User: Which surface of the target does this nanobody cover? The target is a PepSY-like beta-lactamase inhibitor from Flavobacterium.

Target sequence: MKNFLFSIFIVVSFSSYSSATVNDIKLFYLFQEVLFKKIEANQIPSQVLKKASARYSGYSLNEVFVNENNEYKLVLKKNDKIINVYYKDTGGFIKEEAK

Starting nanobody: DVQLVESGGGLVQPGGSLRLSCAASGRTSGIVSMGWFRQAPGKEREFVVAINLVGSTEDAVSLEGRFTISRDNAKNTVYLQINSLRPEDTAVYYCASTNTFSGRVMTSPDDYDYWGQGTLVTVSS

Advisor: It covers a helical stretch from A41 to Y56, the loops on either side, and neighbouring strands that include L61, L74 and L76. All three CDRs and part of the framework take part. Numbering is sequential along each chain rather than by an antibody scheme. Every structure and binding effect here is computed, not measured.

User: Each round mutates the binder and compares it with the template, the best design so far. If we introduce G103Y, should we expect an improvement?

Advisor: No, expect a decline. G103 in CDR3 only grazes target S53 and S57. Tyrosine reaches target A54, but framework N76 loses its hydrogen bond to target N42. The bulky ring may shift the binder slightly.

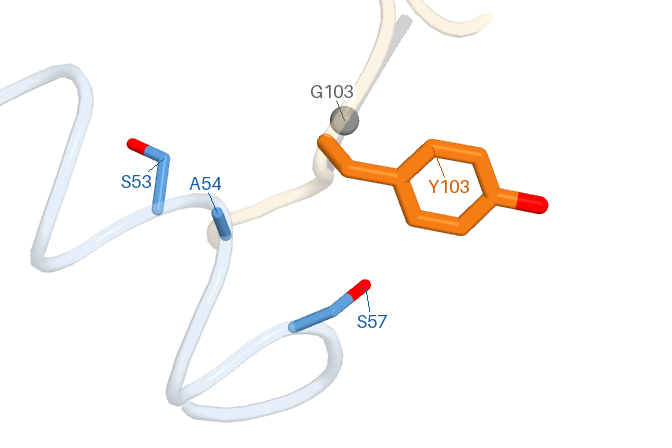
G103Y near target S53, A54 and S57, with the old side chain gray, the new one orange and target residues blue. Each close-up shows one of several predicted models, with close polar atoms joined by dashes; the text counts only contacts that most of the models share.

User: With L53Y, is the complex more or less stable?

Advisor: Less stable, as modelled. Leucine and tyrosine at this CDR2 position both rest against target A41, N42 and L49, so the contacts don't explain the drop. Possibly the rigid ring fits less snugly.

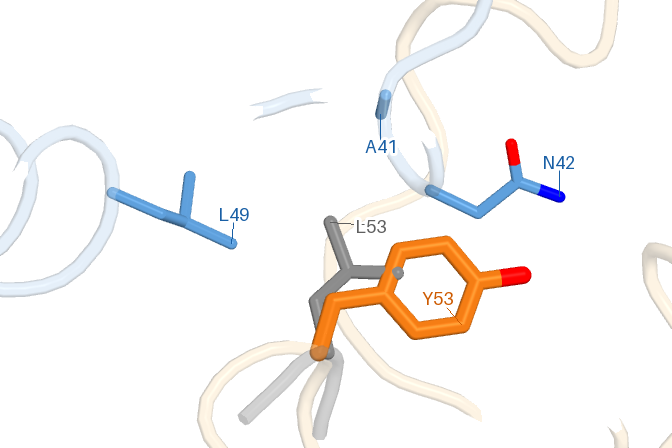
L53Y beside target A41, N42 and L49.

User: Is S102A deleterious to binding?

Advisor: No, it is predicted to be neutral. Either residue at this CDR3 position just brushes target S53 and S57, so the hydroxyl seems dispensable. Framework N73 loses its hold on target N42 at no evident cost.

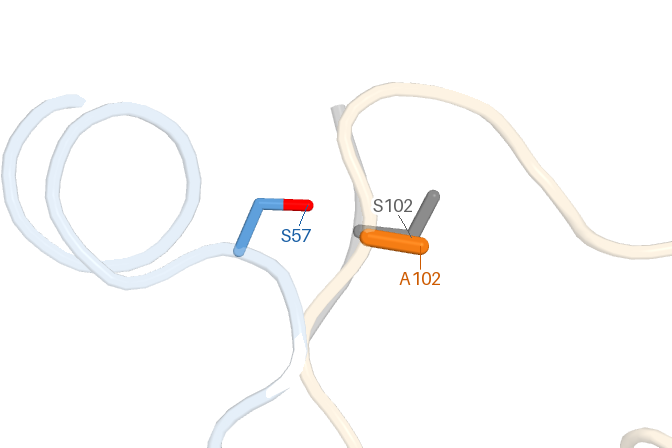
S102A next to target S57.

User: Would V54K hurt how the binder sticks?

Advisor: Yes, it's predicted to hurt badly. V54 in CDR2 lies against S46, L49 and K50 on the target helix, and lysine keeps only L49. A positive charge probably sits poorly beside target K50 and the greasy L49.

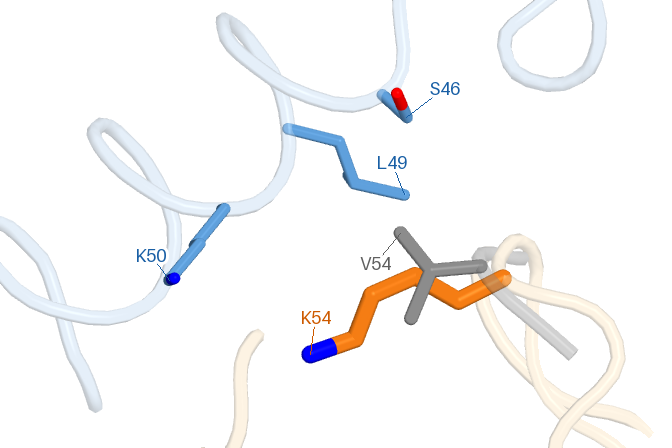
V54K with target S46, L49 and K50.

User: Does N99Q/G103F make it bind better?

Advisor: No, predicted binding is far worse, and the binder can't be placed reliably. In the template, N99 of CDR3 pairs its backbone with target L61, while G103 hardly meets the target. Either larger side chain could disturb the loop, and this round can't separate them.

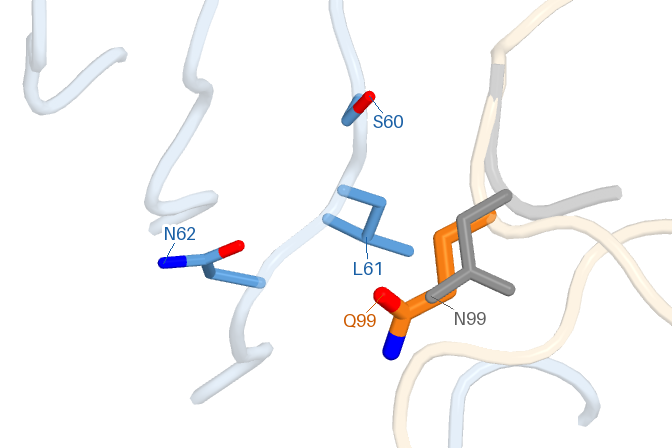
N99Q, one of the two mutations, near target S60, L61 and N62.

User: Would F101H strengthen the grip?

Advisor: No, the computed grip weakens greatly, leaving no trustworthy pose. F101 in CDR3 fills a pocket between helix and strands, lined by target A52, S53, Y56, L61, L74 and L76. Its backbone also hydrogen-bonds to target G58 and Y59. Histidine is smaller and more polar, so it likely makes a poor plug for this mostly hydrophobic cavity.

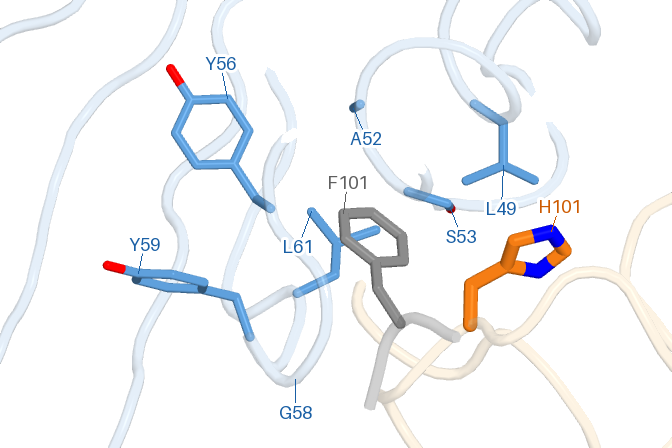
F101H among target L49, A52, S53, Y56 and L61.

User: Should we expect V32I/F101N to improve the binder?

Advisor: No, expect a steep decline, with the binding mode left uncertain. V32 in CDR1 normally leans on target L61, and isoleucine adds bulk there. Asparagine replaces the pocket-filling ring with a small polar amide. Given F101H, that is the likelier cause, though V32I isn't tested alone.

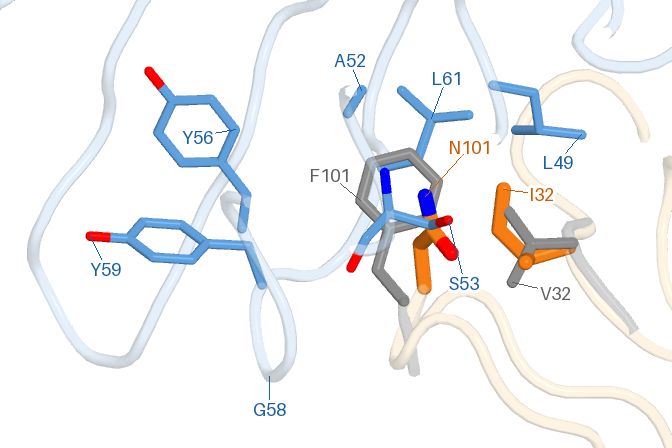
V32I/F101N laid onto the template's pose, with target L49, A52, Y56 and L61.

User: Does G103E leave the complex more or less stable?

Advisor: More stable in the prediction, so it becomes the template. Where glycine skims target S53 and S57, glutamate settles against target A54. Tyrosine reaches A54 too, so that contact alone can't explain the gain. A flexible, charged side chain may suit this spot better than a ring, and the bond from binder N76 to target N42 survives.

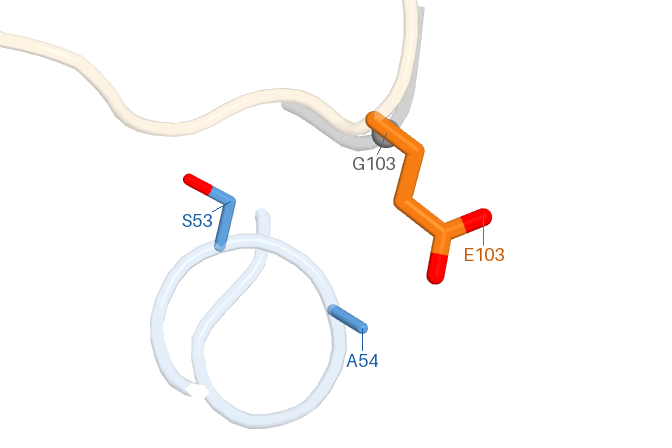
G103E beside target S53 and A54.

User: Is T28W/S102Q deleterious?

Advisor: Yes, it is predicted to be. In CDR1, tryptophan trades T28's hydrogen bond to target E40 for simple packing, and binder S29 loses its backbone bond to E40. Q102 remains peripheral, near target S57 and G58, while binder F101 loses touch with target L74. Both loops seem to loosen, but neither mutation can be singled out.

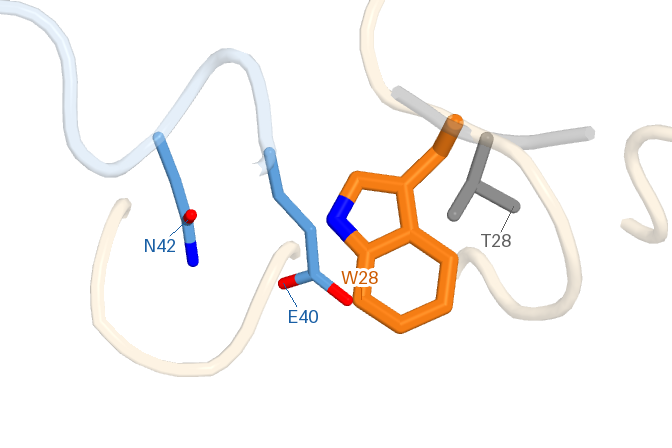
T28W, one of the two mutations, near target E40 and N42.

User: Would S29V hurt binding?

Advisor: Yes, it's predicted to hurt severely, and no dependable pose emerges. S29 in CDR1 nestles against target E40 and uses its backbone to hydrogen-bond with E40 and A41. Valine has a backbone too, so the inference is that a wholly nonpolar side chain doesn't suit this close, polar approach.

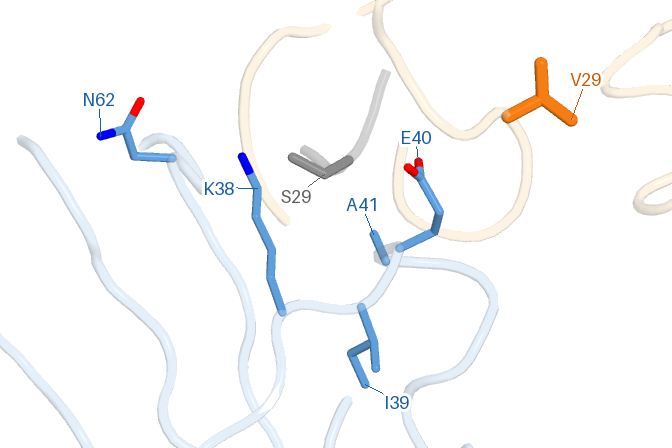
S29V laid onto the template's pose, near target K38, E40, A41 and N62.

User: Does V54G give better binding?

Advisor: No, it is modelled to bind worse. In the current template, V54 touches target S46 and L49, whereas glycine scarcely reaches L49. Removing the side chain presumably leaves that part of the helix uncovered.

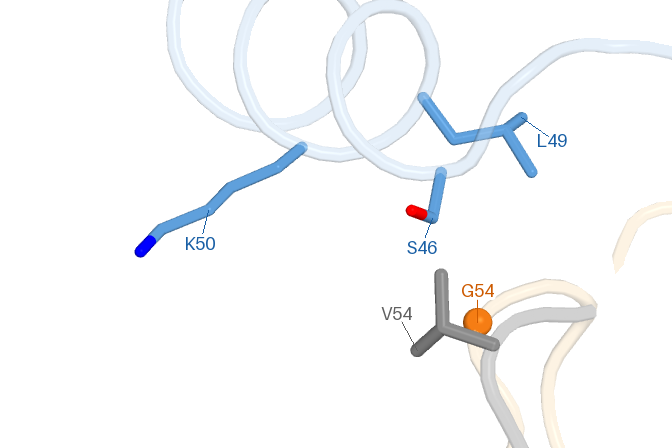
V54G facing target S46, L49 and K50.

User: Would V54L tighten the grip?

Advisor: Yes, it strengthens predicted binding, and joins G103E in the template. Leucine keeps valine's contacts with target S46 and L49 and extends to K50. Its longer reach probably covers more of the helix without bringing a charge.

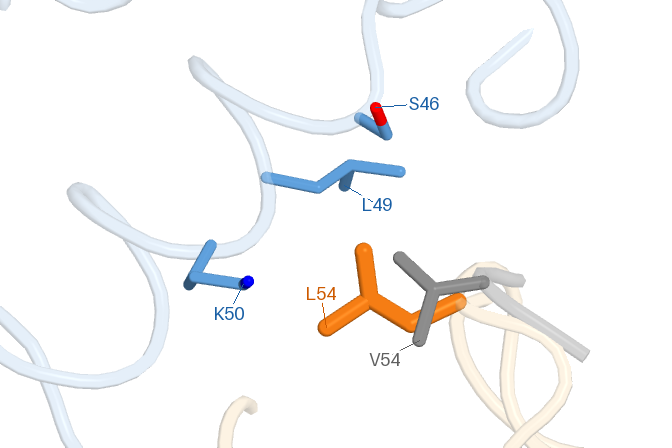
V54L alongside target S46, L49 and K50.

User: If we introduce V32A/L54R, should the binder improve?

Advisor: No, expect a large decline, with no credible placement. Alanine shortens the side chain that meets target L61, and arginine puts a positive charge where leucine covers target S46, L49 and K50. That echoes V54K, although either mutation could contribute.

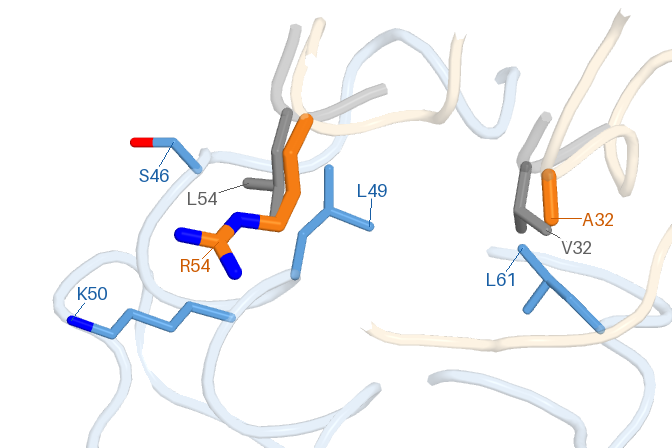
V32A/L54R with target S46, L49, K50 and L61.

User: Is the complex more or less stable with S29T?

Advisor: About equally stable, as computed, so the template keeps serine. Threonine preserves the packing against target E40 and the backbone bonds to E40 and A41, though binder N76 loses its bond to target N42. Threonine is shaped much like valine, which suggests that the hydroxyl is what matters here.

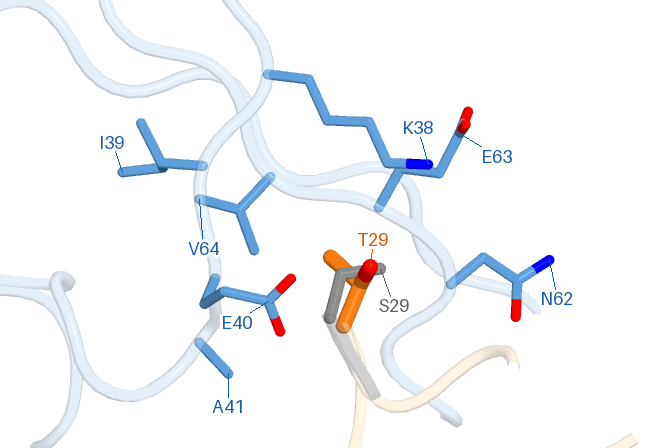
S29T near target K38, E40, A41 and N62.

User: Is L53S deleterious?

Advisor: Yes, the prediction is that it is. Serine keeps target L49 and gains a hydrogen bond to the target's own S53, but gives up leucine's contacts with A41 and N42. Binder L54 also slips off target S46 and L49. The new bond apparently can't repay the lost packing.

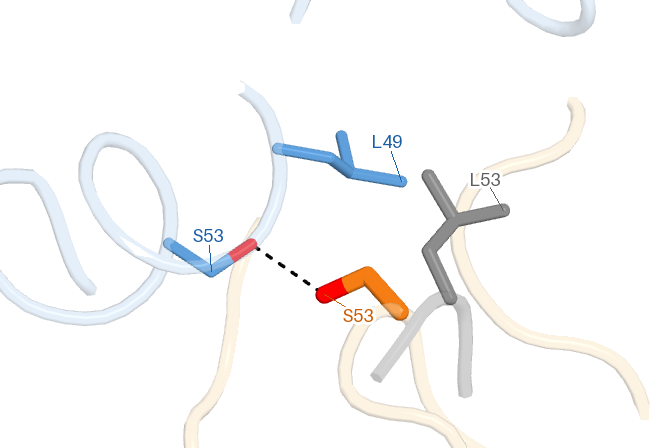
L53S with target L49 and S53, the template laid onto the new pose.

User: Would I31P/S33A hurt how it sticks?

Advisor: No, it should actually help, and both mutations enter the template. Position 31 only grazes target A41 before and after, and position 33 has no lasting target contact. Yet CDR1 rearranges: binder T28 and S29 let go of target E40, and S29 now meets target E63. The effect looks indirect, perhaps from proline restricting the loop, but neither mutation can take sole credit.

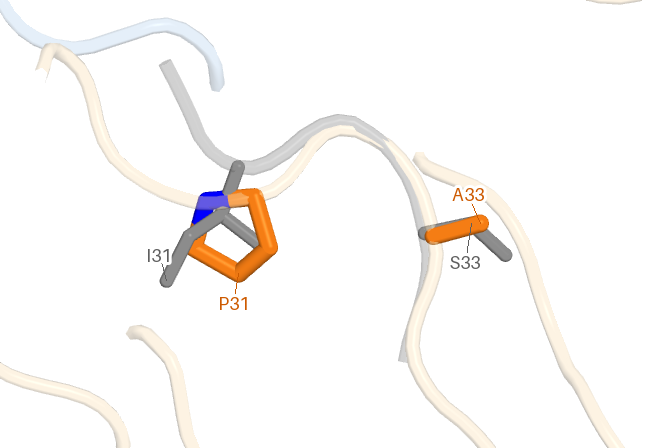
I31P/S33A, with no target residue close enough to be drawn.

User: Does T100I make it bind better?

Advisor: No, predicted binding stays about the same, and the template is unchanged. Both side chains at this CDR3 position lie against target G58, so the hydroxyl appears unnecessary and extra grease brings nothing. Binder S29 loses its contact with target E63.

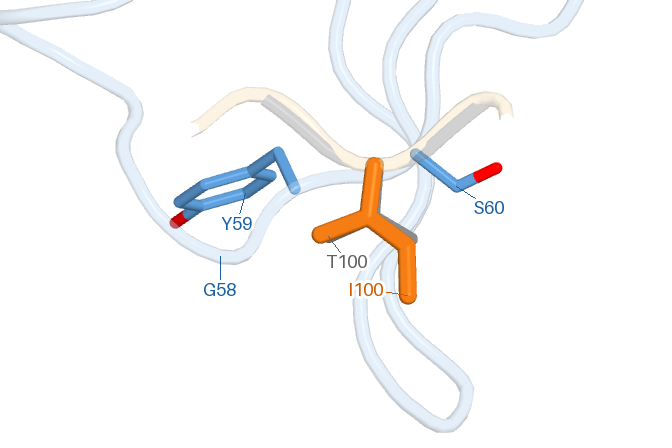
T100I beside target G58, Y59 and S60.

User: Would F101W/S102G strengthen the grip?

Advisor: No, the modelled grip weakens. Tryptophan keeps most of the pocket contacts, which by now include target L49, but swaps packing against Y56 for a hydrogen bond to its backbone. G102 just skims target S57. Binder N73 gains a backbone bond to target N42, while N99's side chain loses one to the backbone of target L61. The larger ring may strain the fit, or glycine may slacken the loop.

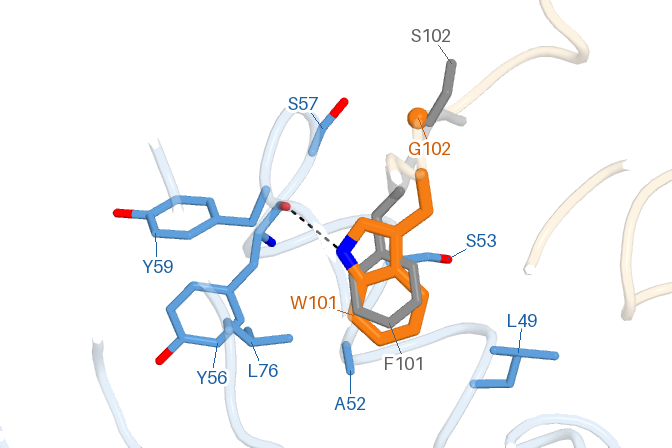
F101W/S102G among target L49, A52, S53, Y56, S57 and L76.

User: Should we expect an improvement from S29N/F101Y?

Advisor: No, expect a sharp decline, with no convincing pose. In the template, S29 pairs its backbone with target A41 and N62 and touches E63, where asparagine may be too large. Tyrosine would bring a hydroxyl into F101's leucine-lined pocket. Either could be responsible.

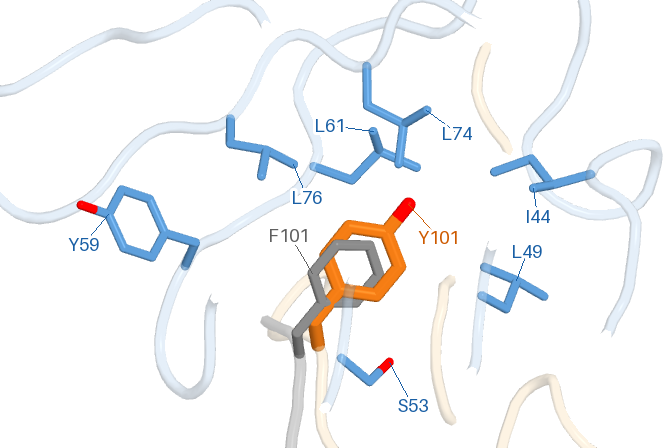
F101Y, one of the two mutations, among target L49, L61, L74 and L76.

User: Which design comes out best, and what does this target want from a binder?

Advisor: The best carries I31P/S33A/V54L/G103E. It is predicted to be far better than the start, with a confidently modelled interface.

Final nanobody: DVQLVESGGGLVQPGGSLRLSCAASGRTSGPVAMGWFRQAPGKEREFVVAINLLGSTEDAVSLEGRFTISRDNAKNTVYLQINSLRPEDTAVYYCASTNTFSERVMTSPDDYDYWGQGTLVTVSS

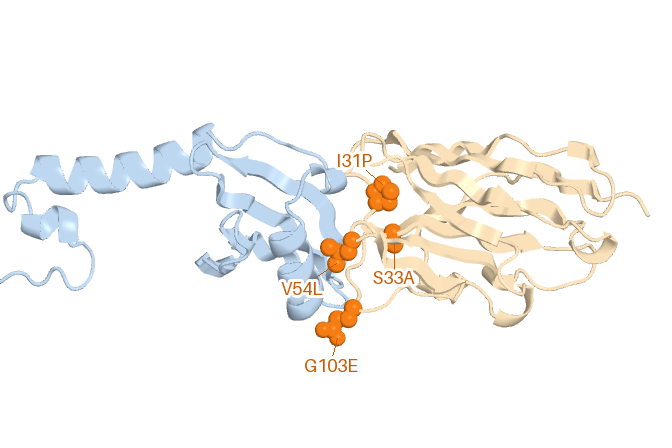
The final complex, with the target pale blue, the binder pale orange and the side chains that differ from the start as orange spheres.

The predictions favor phenylalanine at binder position 101, filling the pocket around target L61, L74 and L76, with CDR3's backbone bonded to target G58, Y59 and L61. They favor leucines at binder positions 53 and 54, covering the helix around target L49, and glutamate at 103 against target A54.

In CDR1 they favor a small hydroxyl-bearing residue at 29 and the P31/A33 pair. V32 and N99, both at target L61, are best retained, though they change only in double mutants. Positions 100 and 102 tolerate isoleucine and alanine, respectively, without gain.

The predictions argue against polar replacements at 101, valine at 29, serine or tyrosine at 53, glycine or a positive charge at 54, and an aromatic ring at 103.